# Swaps on a Helical Minibinder for a Nudix Hydrolase Domain

The target is a Nudix hydrolase domain-containing protein from the Parcubacteria group.

Target sequence: MRDKDNMGEELQKITRVGFLIYDPHEELVLIHKRDDKEGIASRGKWDYFGGDLKSVDLSDPEYALSRELYEELGISVNKDCIKILPSIDRHKNERMYYILFPKYRTPDFRLGEGSGFIWFSFDQALSLDTDTGLKEYLRKLKDIVKP

Starting binder, the first incumbent: MIFERLEFNIKNAIKVAENPELAKDLKELLAKYKGKEEKLKEMAKELRKIIKKFNPKDDKIILQSILNEIVRKIKKKQQ

Predicted starting complex, target first:
């Protein structure tokens, strides 16, 4: 029986959250270069932000997203700015988001993990030398915000 | 606010640059022009000189992003 009460049970268990930050006024995305240190996944590569769910997240992807935003960038965002971005096929256990960055908000980011981060246009970000899945998500995001 | 994103991008470029001479050039550029919005055209000219030097691919992309931001700020001031 395909009843409507079981749609949630067909969802994959979410073990990670990921996000891109998009400035719709200047049409820029925030991309970071991961630290080039031993033991860091995709070390030294350009990537989107994100991390694994922790026990304190209580299996809640949006709580994990808010925690990762604070840990990675030192910011909090209004829930109305948080949008779901469809995940890519190989990342079924990842909930992916994009964040609409407010027009007049001054970035007061602080460095978390990673060596640093740059605002790029879509064309610039798609030209970076990386294979982390960033470009697949960038293409999806571009189709949504620049149809 | 106007100069803050530009300064942010330059500081992060210094941190992530693959070419150590680029990091040095960007530190000098930032020190010379920080907070001097009246000199944005001069800053862009100096950045174009840095772009003409040899740089790895991703460093070139970073430099172009910074130049584009300077150009956008120049255009906004003319409007």
């Amino acid at each position: 029986m395909r009843d409507k009460d079981n749609m949630g049970e067909e969802l994959q268990k979410i073990t990670r959250v990921g996000f891109l930050i998009y400035d719709p006024h200047e049409e820029l995305v925030l991309i970071h270069k991961r630290d080039d240190k031993e033991g860091i996944a995709s070390r030294g590569k350009w990537d989107y932000f994100g991390g694994d769910l922790k026990s304190v997240d209580l299996s809640d992807p949006e709580y994990a997203l808010s925690r990762e935003l604070y840990e990675e960038l030192g910011i909090s965002v209004n829930k109305d700015c948080i949008k779901i971005l469809p995940s890519i096929d190989r990342h079924k256990n990842e909930r992916m988001y994009y964040i609409l960055f407010p027009k007049y908000r001054t970035p007061d980011f602080r460095l978390g993990e990673g060596s640093g981060f740059i605002w790029f246009s879509f064309d610039q970000a798609l030209s970076l030398d990386t294979d982390t899945g960033l470009k697949e998500y960038l293409r999806k995001l571009k189709d949504i915000v620049k149809p | 606010m106007i100069f803050e994103r530009l300064e942010f991008n330059i500081k992060n470029a210094i941190k992530v640059a693959e070419n150590p001479e680029l990091a040095k050039d960007l530190k000098e550029l930032l020190a010379k022009y920080k907070g001097k919005e009246e000199k944005l055209k001069e800053m862009a000219k100096e950045l174009r000189k840095i772009i003409k030097k040899f740089n790895p691919k991703d460093d070139k992309i970073i430099l172009q992003s910074i130049l584009n931001e300077i150009v956008r700020k120049i255009k906004k001031k003319q409007q």

Everything below, structures and outcomes alike, is a computer model's prediction of binding; none of it has been measured.

## S65G

Is the S65G mutant going to bind the target worse than the starting design?

Yes, it is predicted to bind worse, so the starting design remains the incumbent. Position 65 is on the binder's helix 4. Ser65 hydrogen-bonds to the backbone of the target's Trp119 and packs against the target's Phe120. Gly65 has no side chain to do either, and keeps only a faint touch on the target's Gln124. The loss of those contacts probably explains the result.

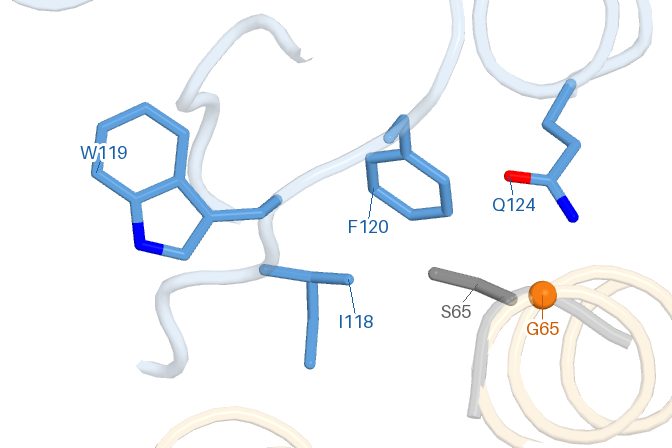
Close-up of S65G with the target's Ile118, Trp119, Phe120 and Gln124; the old side chain is gray, the new one orange and the target blue. The close-ups each come from a single predicted structure, whose polar contacts are dashed; the text counts only contacts that most of the models share.

## S65R

How does S65R, at the same position, affect how well the binder recognises the target?

Recognition is predicted to improve, and S65R is carried forward into the incumbent. Arg65 gives up the serine's hydrogen bond to the Trp119 backbone, but it packs on the target's Trp119, Phe120 and Gln124 and hydrogen-bonds to Gln124. A long side chain that is part greasy and part polar plausibly suits this mixed patch. The swap also costs a salt bridge between the binder's Lys76 and the target's Glu26, which evidently doesn't cancel the gain.

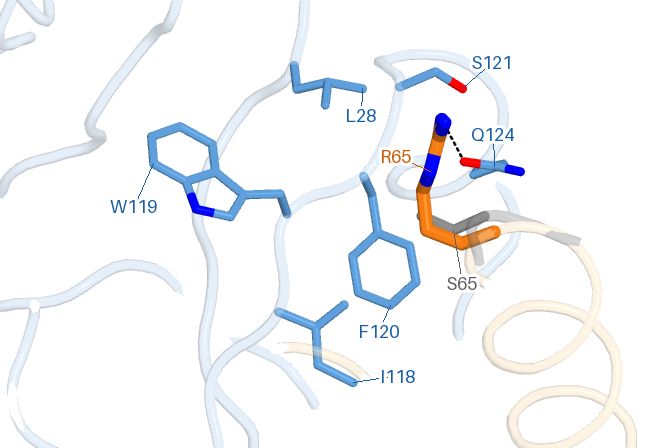
Close-up of S65R with the target's Leu28, Ile118, Trp119, Phe120, Ser121 and Gln124.

## I62Y

If I62Y goes into the binder, is the complex with the target more or less stable?

Much less stable, by prediction, and the incumbent stays. Ile62, on helix 4, packs against the target's Trp46, Ile118 and Phe120. Tyr62 touches the same three residues, so the trouble isn't a lost neighbour at this position. Nearby, though, the binder's Lys57 loses its hydrogen bond to the backbone of the target's Ser127, and the binder's Asp58 loses its bond to Trp46. A likely reading is that the bulkier ring fits poorly and disturbs its surroundings.

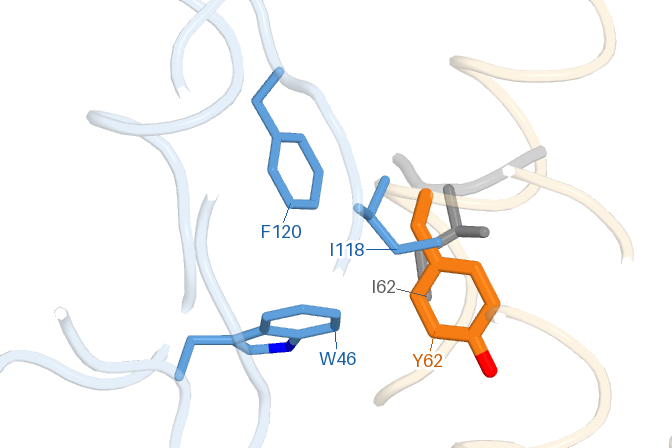
Close-up of I62Y with the target's Trp46, Ile118 and Phe120.

## I61H

What happens to binding if we go with I61H, one residue earlier on helix 4?

It is predicted to get far weaker, and the incumbent stays. Ile61 packs on the target's Phe120, Gln124, Ser127 and Leu128. With His61 the model can't settle on a reliable placement for the binder, so there are no new contacts to interpret. Histidine is more polar than isoleucine, which may make it a poor replacement in a spot that relies on packing.

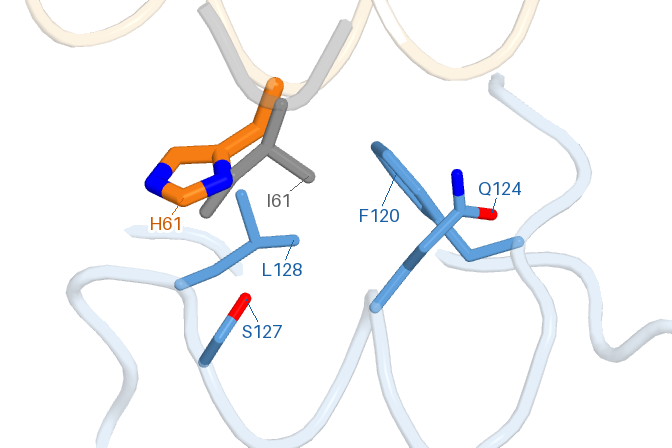
Close-up of I61H with the target's Phe120, Gln124, Ser127 and Leu128.

## R65Q

Real talk: is R65Q bad news for binding?

Yes, binding is predicted to suffer, and Arg65 stays in the incumbent. Gln65 keeps the hydrogen bond to the target's Gln124 and still packs against it. What goes missing is the arginine's packing on the target's Trp119 and Phe120. Glutamine is shorter, so reach is the probable difference: the bond to Gln124 alone doesn't seem to be enough.

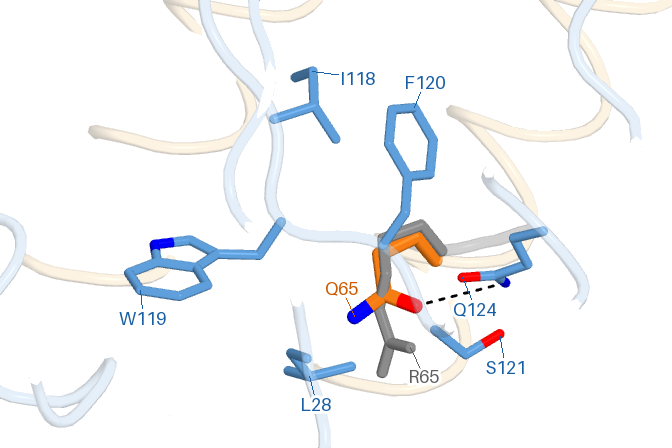
Close-up of R65Q with the target's Leu28, Ile118, Trp119, Phe120, Ser121 and Gln124.

## K15R

How's binding affected by K15R, on the binder's helix 1?

It isn't, really: the prediction is about level, and the incumbent stays. Lys15 hydrogen-bonds to the backbone of the target's Gly112. Arg15 keeps that bond, adds one to the backbone of Ser115 and packs on Leu111. Both side chains are long and positively charged, so either can plausibly serve this loop. The extra contacts bring no visible benefit, a reminder that a longer contact list needn't mean a better binder.

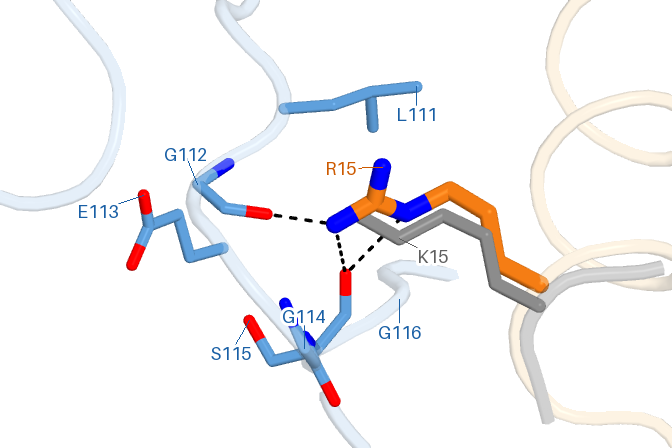
Close-up of K15R with the target's Leu111, Gly112, Glu113, Gly114, Ser115 and Gly116.

## R72H

Is the R72H mutant going to bind the target worse?

No, about equally well, according to the model, and the incumbent stays. Arg72, further along helix 4, forms a salt bridge with the target's Glu26. His72 makes no lasting contact with the target at all. Losing an opposite-charge pair might be expected to hurt, yet the prediction barely moves, so this particular bridge appears to contribute little.

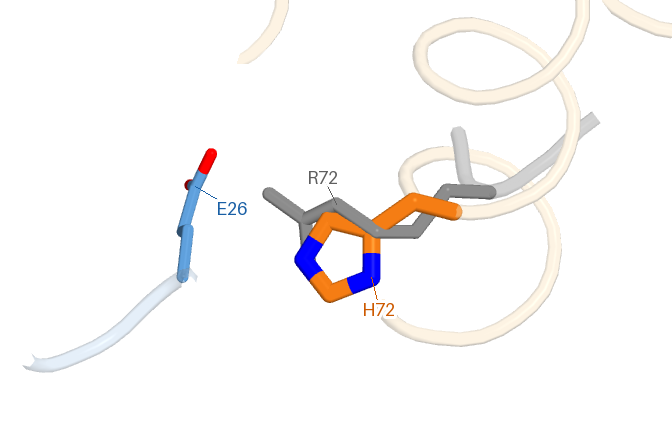
Close-up of R72H with the target's Glu26.

## E18D

What does E18D, in a binder loop, do to recognition of the target?

Recognition looks essentially the same in the model, and the incumbent stays. Glu18 forms a salt bridge with the target's Lys33, and Asp18 forms it too. The swap shortens the side chain but preserves its negative charge, which is probably why so little changes. A contact between the binder's Lys11 and the target's Leu111 disappears without apparent cost.

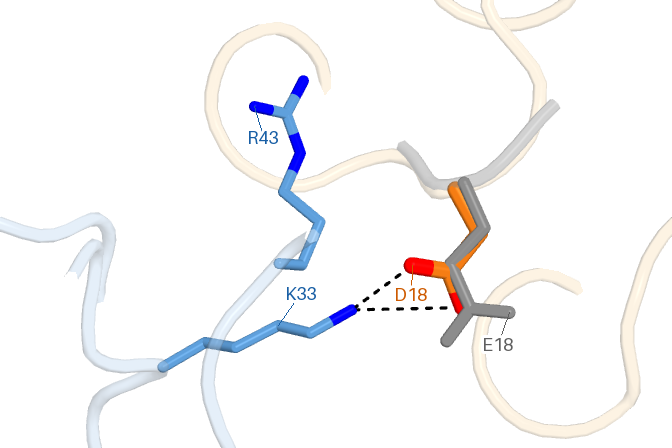
Close-up of E18D with the target's Lys33 and Arg43.

## N12V

With N12V on helix 1, would the complex be more or less stable?

Less stable, the model predicts, and the incumbent stays. Asn12 packs on the target's Gly116, Phe117 and Ile118 and hydrogen-bonds to the backbone of Phe117. Val12 keeps all three packing partners and adds Leu111, but its side chain can't hydrogen-bond. More greasy contact doesn't make up the difference, which suggests that the polar bond matters here.

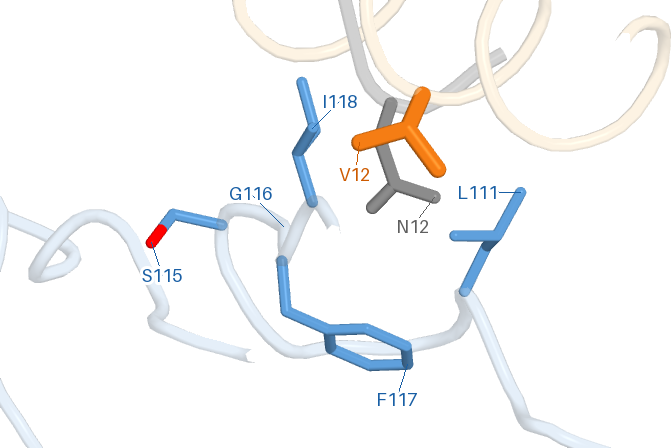
Close-up of N12V with the target's Leu111, Ser115, Gly116, Phe117 and Ile118.

## N9D

What happens to binding if N9D goes in, also on helix 1?

It is predicted to get weaker, and the incumbent stays. Asn9 packs on the target's Ile118 and hydrogen-bonds to the backbone of Trp119. Asp9 is almost the same size but negatively charged, and it retains only a slight touch on Trp119. A few contacts appear elsewhere, including one from the binder's Glu4 to the target's Thr106, without rescuing the mutant. The added charge is the likeliest culprit.

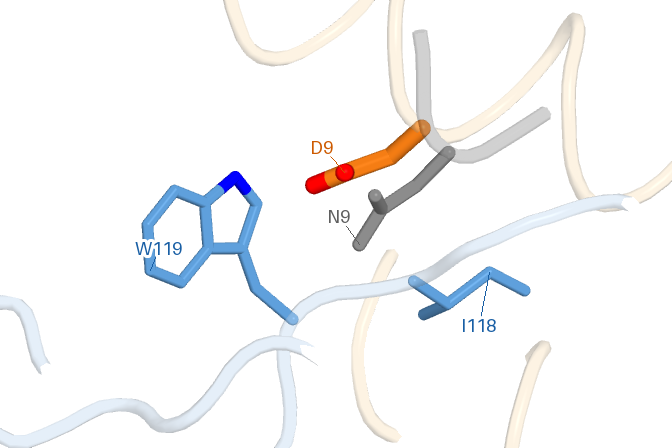
Close-up of N9D with the target's Ile118 and Trp119.

## Q64K

Is Q64K, on helix 4, bad news for binding?

No, it's neutral news: predicted binding is about the same, and the incumbent stays. Gln64 only grazes the target's Gln124, and Lys64 does likewise. The swap introduces a positive charge, but at a position with so little contact there is probably not much for it to change.

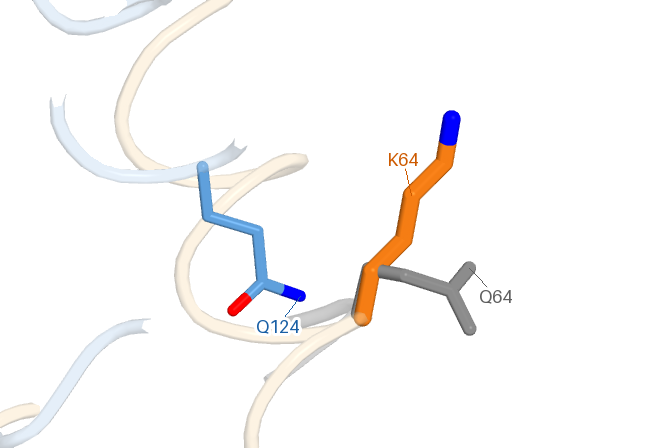
Close-up of Q64K with the target's Gln124.

## D58L

How's binding affected by D58L, near the start of helix 4's contacts?

Negatively, and by a wide margin in the prediction; the incumbent stays. Asp58 hydrogen-bonds to the target's Trp46 and to the backbone of Asp129, and packs on Leu128 and Asp129. It also sits near the like charge of Asp129, so removing its charge might have looked helpful. Instead, the model finds no dependable placement for the mutant. Leucine's side chain can't form hydrogen bonds, and that loss probably outweighs any relief from repulsion.

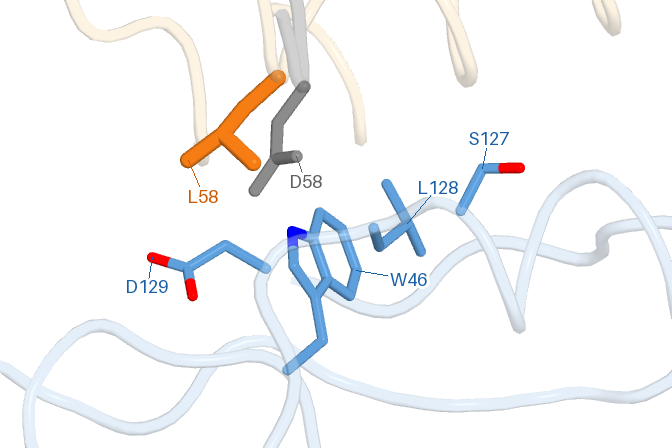
D58L laid onto the earlier design's pose, with the target's Trp46, Ser127, Leu128 and Asp129.

## I62W

Back at position 62, is the I62W mutant going to bind the target worse?

Yes, far worse, by prediction, and the incumbent stays. Trp62 still packs on the target's Trp46, Ile118 and Phe120, just as Ile62 does. Elsewhere the binder's Arg5 loses its salt bridge with the target's Asp23, and both Arg5 and Phe8 lose their packing on Trp119. As with I62Y, the neighbours are kept and the outcome is poor, which again points to too much bulk.

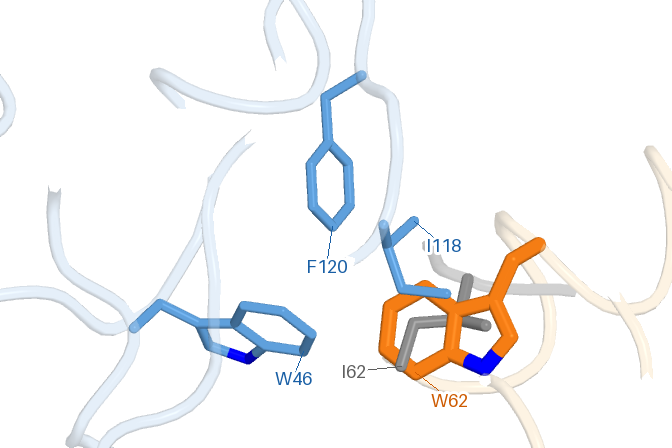
Close-up of I62W with the target's Trp46, Ile118 and Phe120.

## N9Q

And N9Q, back on helix 1: what does it do to recognition of the target?

Recognition is predicted to improve, and the incumbent now carries both S65R and N9Q. Gln9 retains the asparagine's packing on the target's Ile118 and its hydrogen bond to the Trp119 backbone, and it packs on Trp119 as well. Glutamine has the same amide group on a longer, uncharged side chain, so the extra reach probably helps.

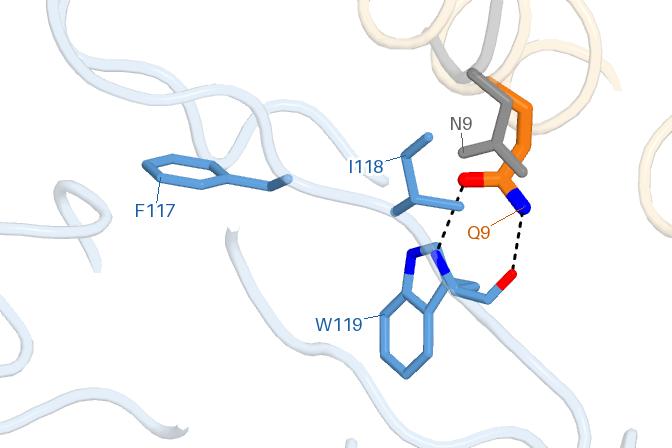
Close-up of N9Q with the target's Phe117, Ile118 and Trp119.

## V16N

If V16N went into the binder's helix 1, would the complex be more or less stable?

Much less stable, the model says, and the incumbent stays. Val16 packs on the target's Lys33, Trp46 and Gly116, while its own backbone hydrogen-bonds to Lys33. Asn16 gains a side-chain bond to the backbone of Gly116 but loses both contacts with Lys33. A polar side chain is probably a poor trade for a greasy one here.

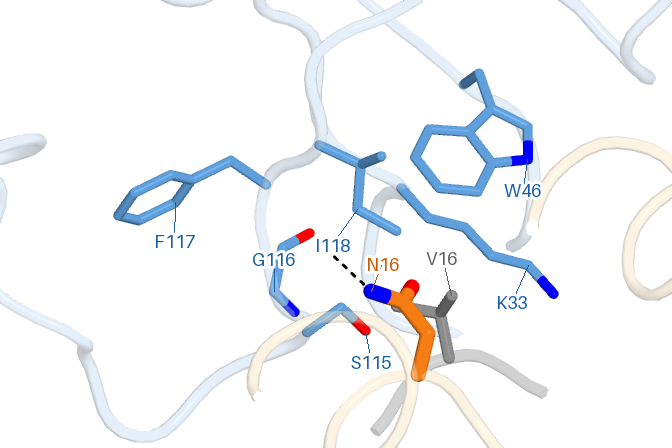
Close-up of V16N with the target's Lys33, Trp46, Ser115, Gly116, Phe117 and Ile118.

## N12R

What happens to binding if we go with N12R?

It is predicted to get far weaker, and the incumbent stays. Asn12 packs on the target's Phe117 and hydrogen-bonds to its backbone. Arg12 packs on Leu111, Phe117 and Ile118, yet that bond is gone. N12V loses it too, so the bond is a plausible common thread; arginine's size and charge may add to the harm.

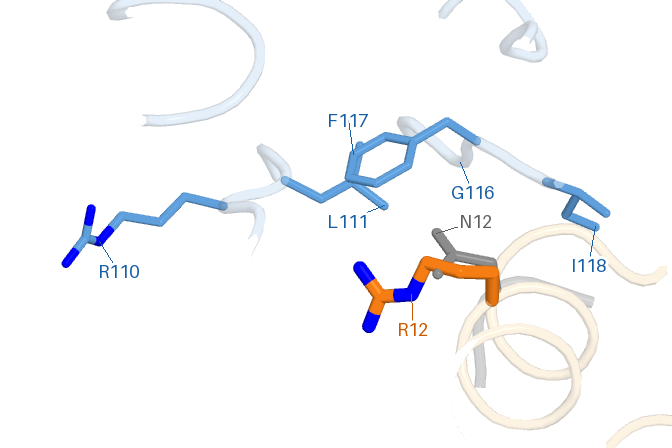
Close-up of N12R with the target's Arg110, Leu111, Gly116, Phe117 and Ile118.

## E4D

Real talk: is E4D, near the binder's start, bad news?

No, it's neutral: predicted binding is about the same, and the incumbent stays. Glu4 packs on the target's Pro107, and the shorter Asp4 makes no lasting contact. The charge is unchanged, and the lost packing seems to matter little.

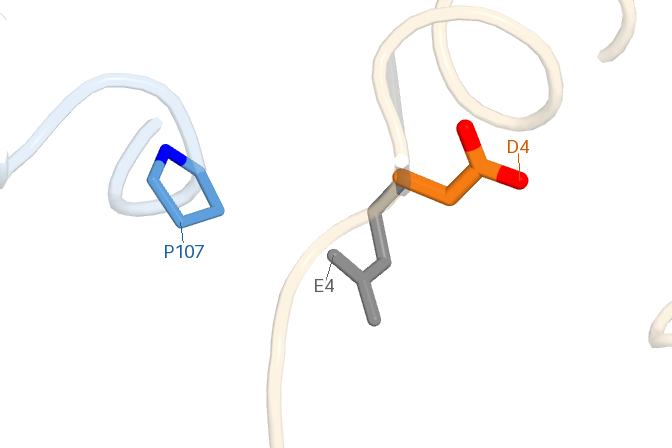
Close-up of E4D with the target's Pro107.

## I61L

How's binding affected by I61L?

Negatively, in the prediction, and the incumbent stays. Leu61 still packs on the target's Gln124, Ser127 and Leu128, but no longer on Phe120. The two side chains are equally greasy and the same size, so the difference probably lies in their shape.

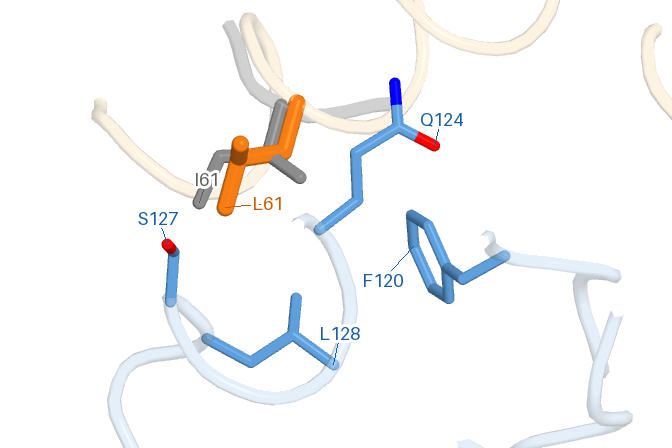
Close-up of I61L with the target's Phe120, Gln124, Ser127 and Leu128.

## A13D

Is the A13D mutant, on helix 1, going to bind the target worse?

Yes, far worse, by prediction, and the incumbent stays. Ala13 only brushes the target's Ile118. With Asp13 the model finds no trustworthy placement, so the contacts can't show what fails. Putting a negative charge beside a greasy residue is a plausible cause.

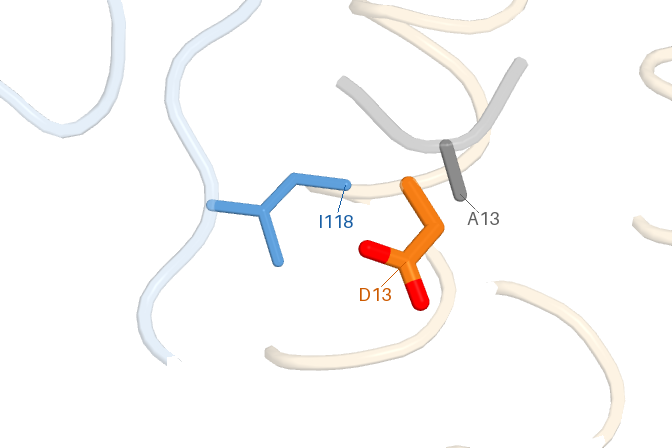
Close-up of A13D with the target's Ile118.

## The final design

The last incumbent is the best design overall: the starting binder plus S65R and N9Q. It is predicted to bind far better than the start.

Final binder: MIFERLEFQIKNAIKVAENPELAKDLKELLAKYKGKEEKLKEMAKELRKIIKKFNPKDDKIILQRILNEIVRKIKKKQQ

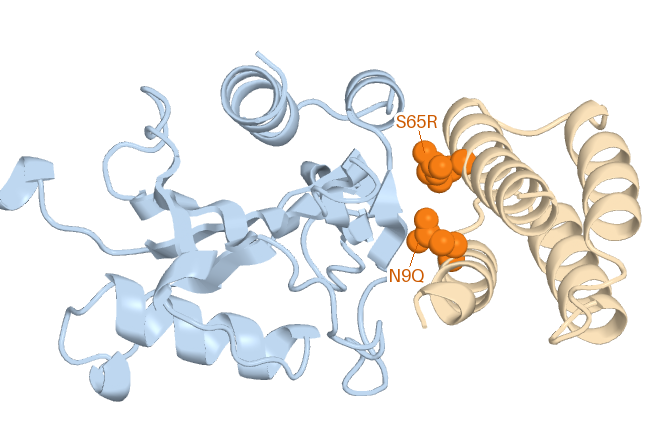
The whole final complex, with the target pale blue, the binder pale orange and the side chains that differ from the start shown as orange spheres.

## What this target wants from a binder

The predictions favor two binder helices that pair greasy packing with well-placed polar groups. On helix 4, keep isoleucine at 61 and 62. Position 61 tolerates neither histidine nor leucine, and 62 does badly with large aromatic rings even when they touch the same target residues. Keep Asp58, whose hydrogen bonds leucine can't replace. At 65, favor a long arginine that covers the target's Trp119 and Phe120 and bonds to Gln124; glycine and glutamine both do worse.

On helix 1, position 9 favors a long, uncharged amide, with glutamine ahead of asparagine and aspartate behind both. Position 12 wants asparagine, which bonds to the Phe117 backbone; neither valine nor arginine keeps that bond. Position 16 favors valine over asparagine, and position 13 should not carry a negative charge.

Other positions are more forgiving. Lysine and arginine are about equal at 15, as are glutamate and aspartate at 18 and at 4. Arg72 can lose its salt bridge, and Gln64 can become lysine, with little predicted change. Arg5, Phe8 and Lys57 also make contacts in the final model, but no swap tests them directly, so their importance remains open.

The broader lesson is to judge a swap by which contacts it keeps and how well it fits, not by how many it adds.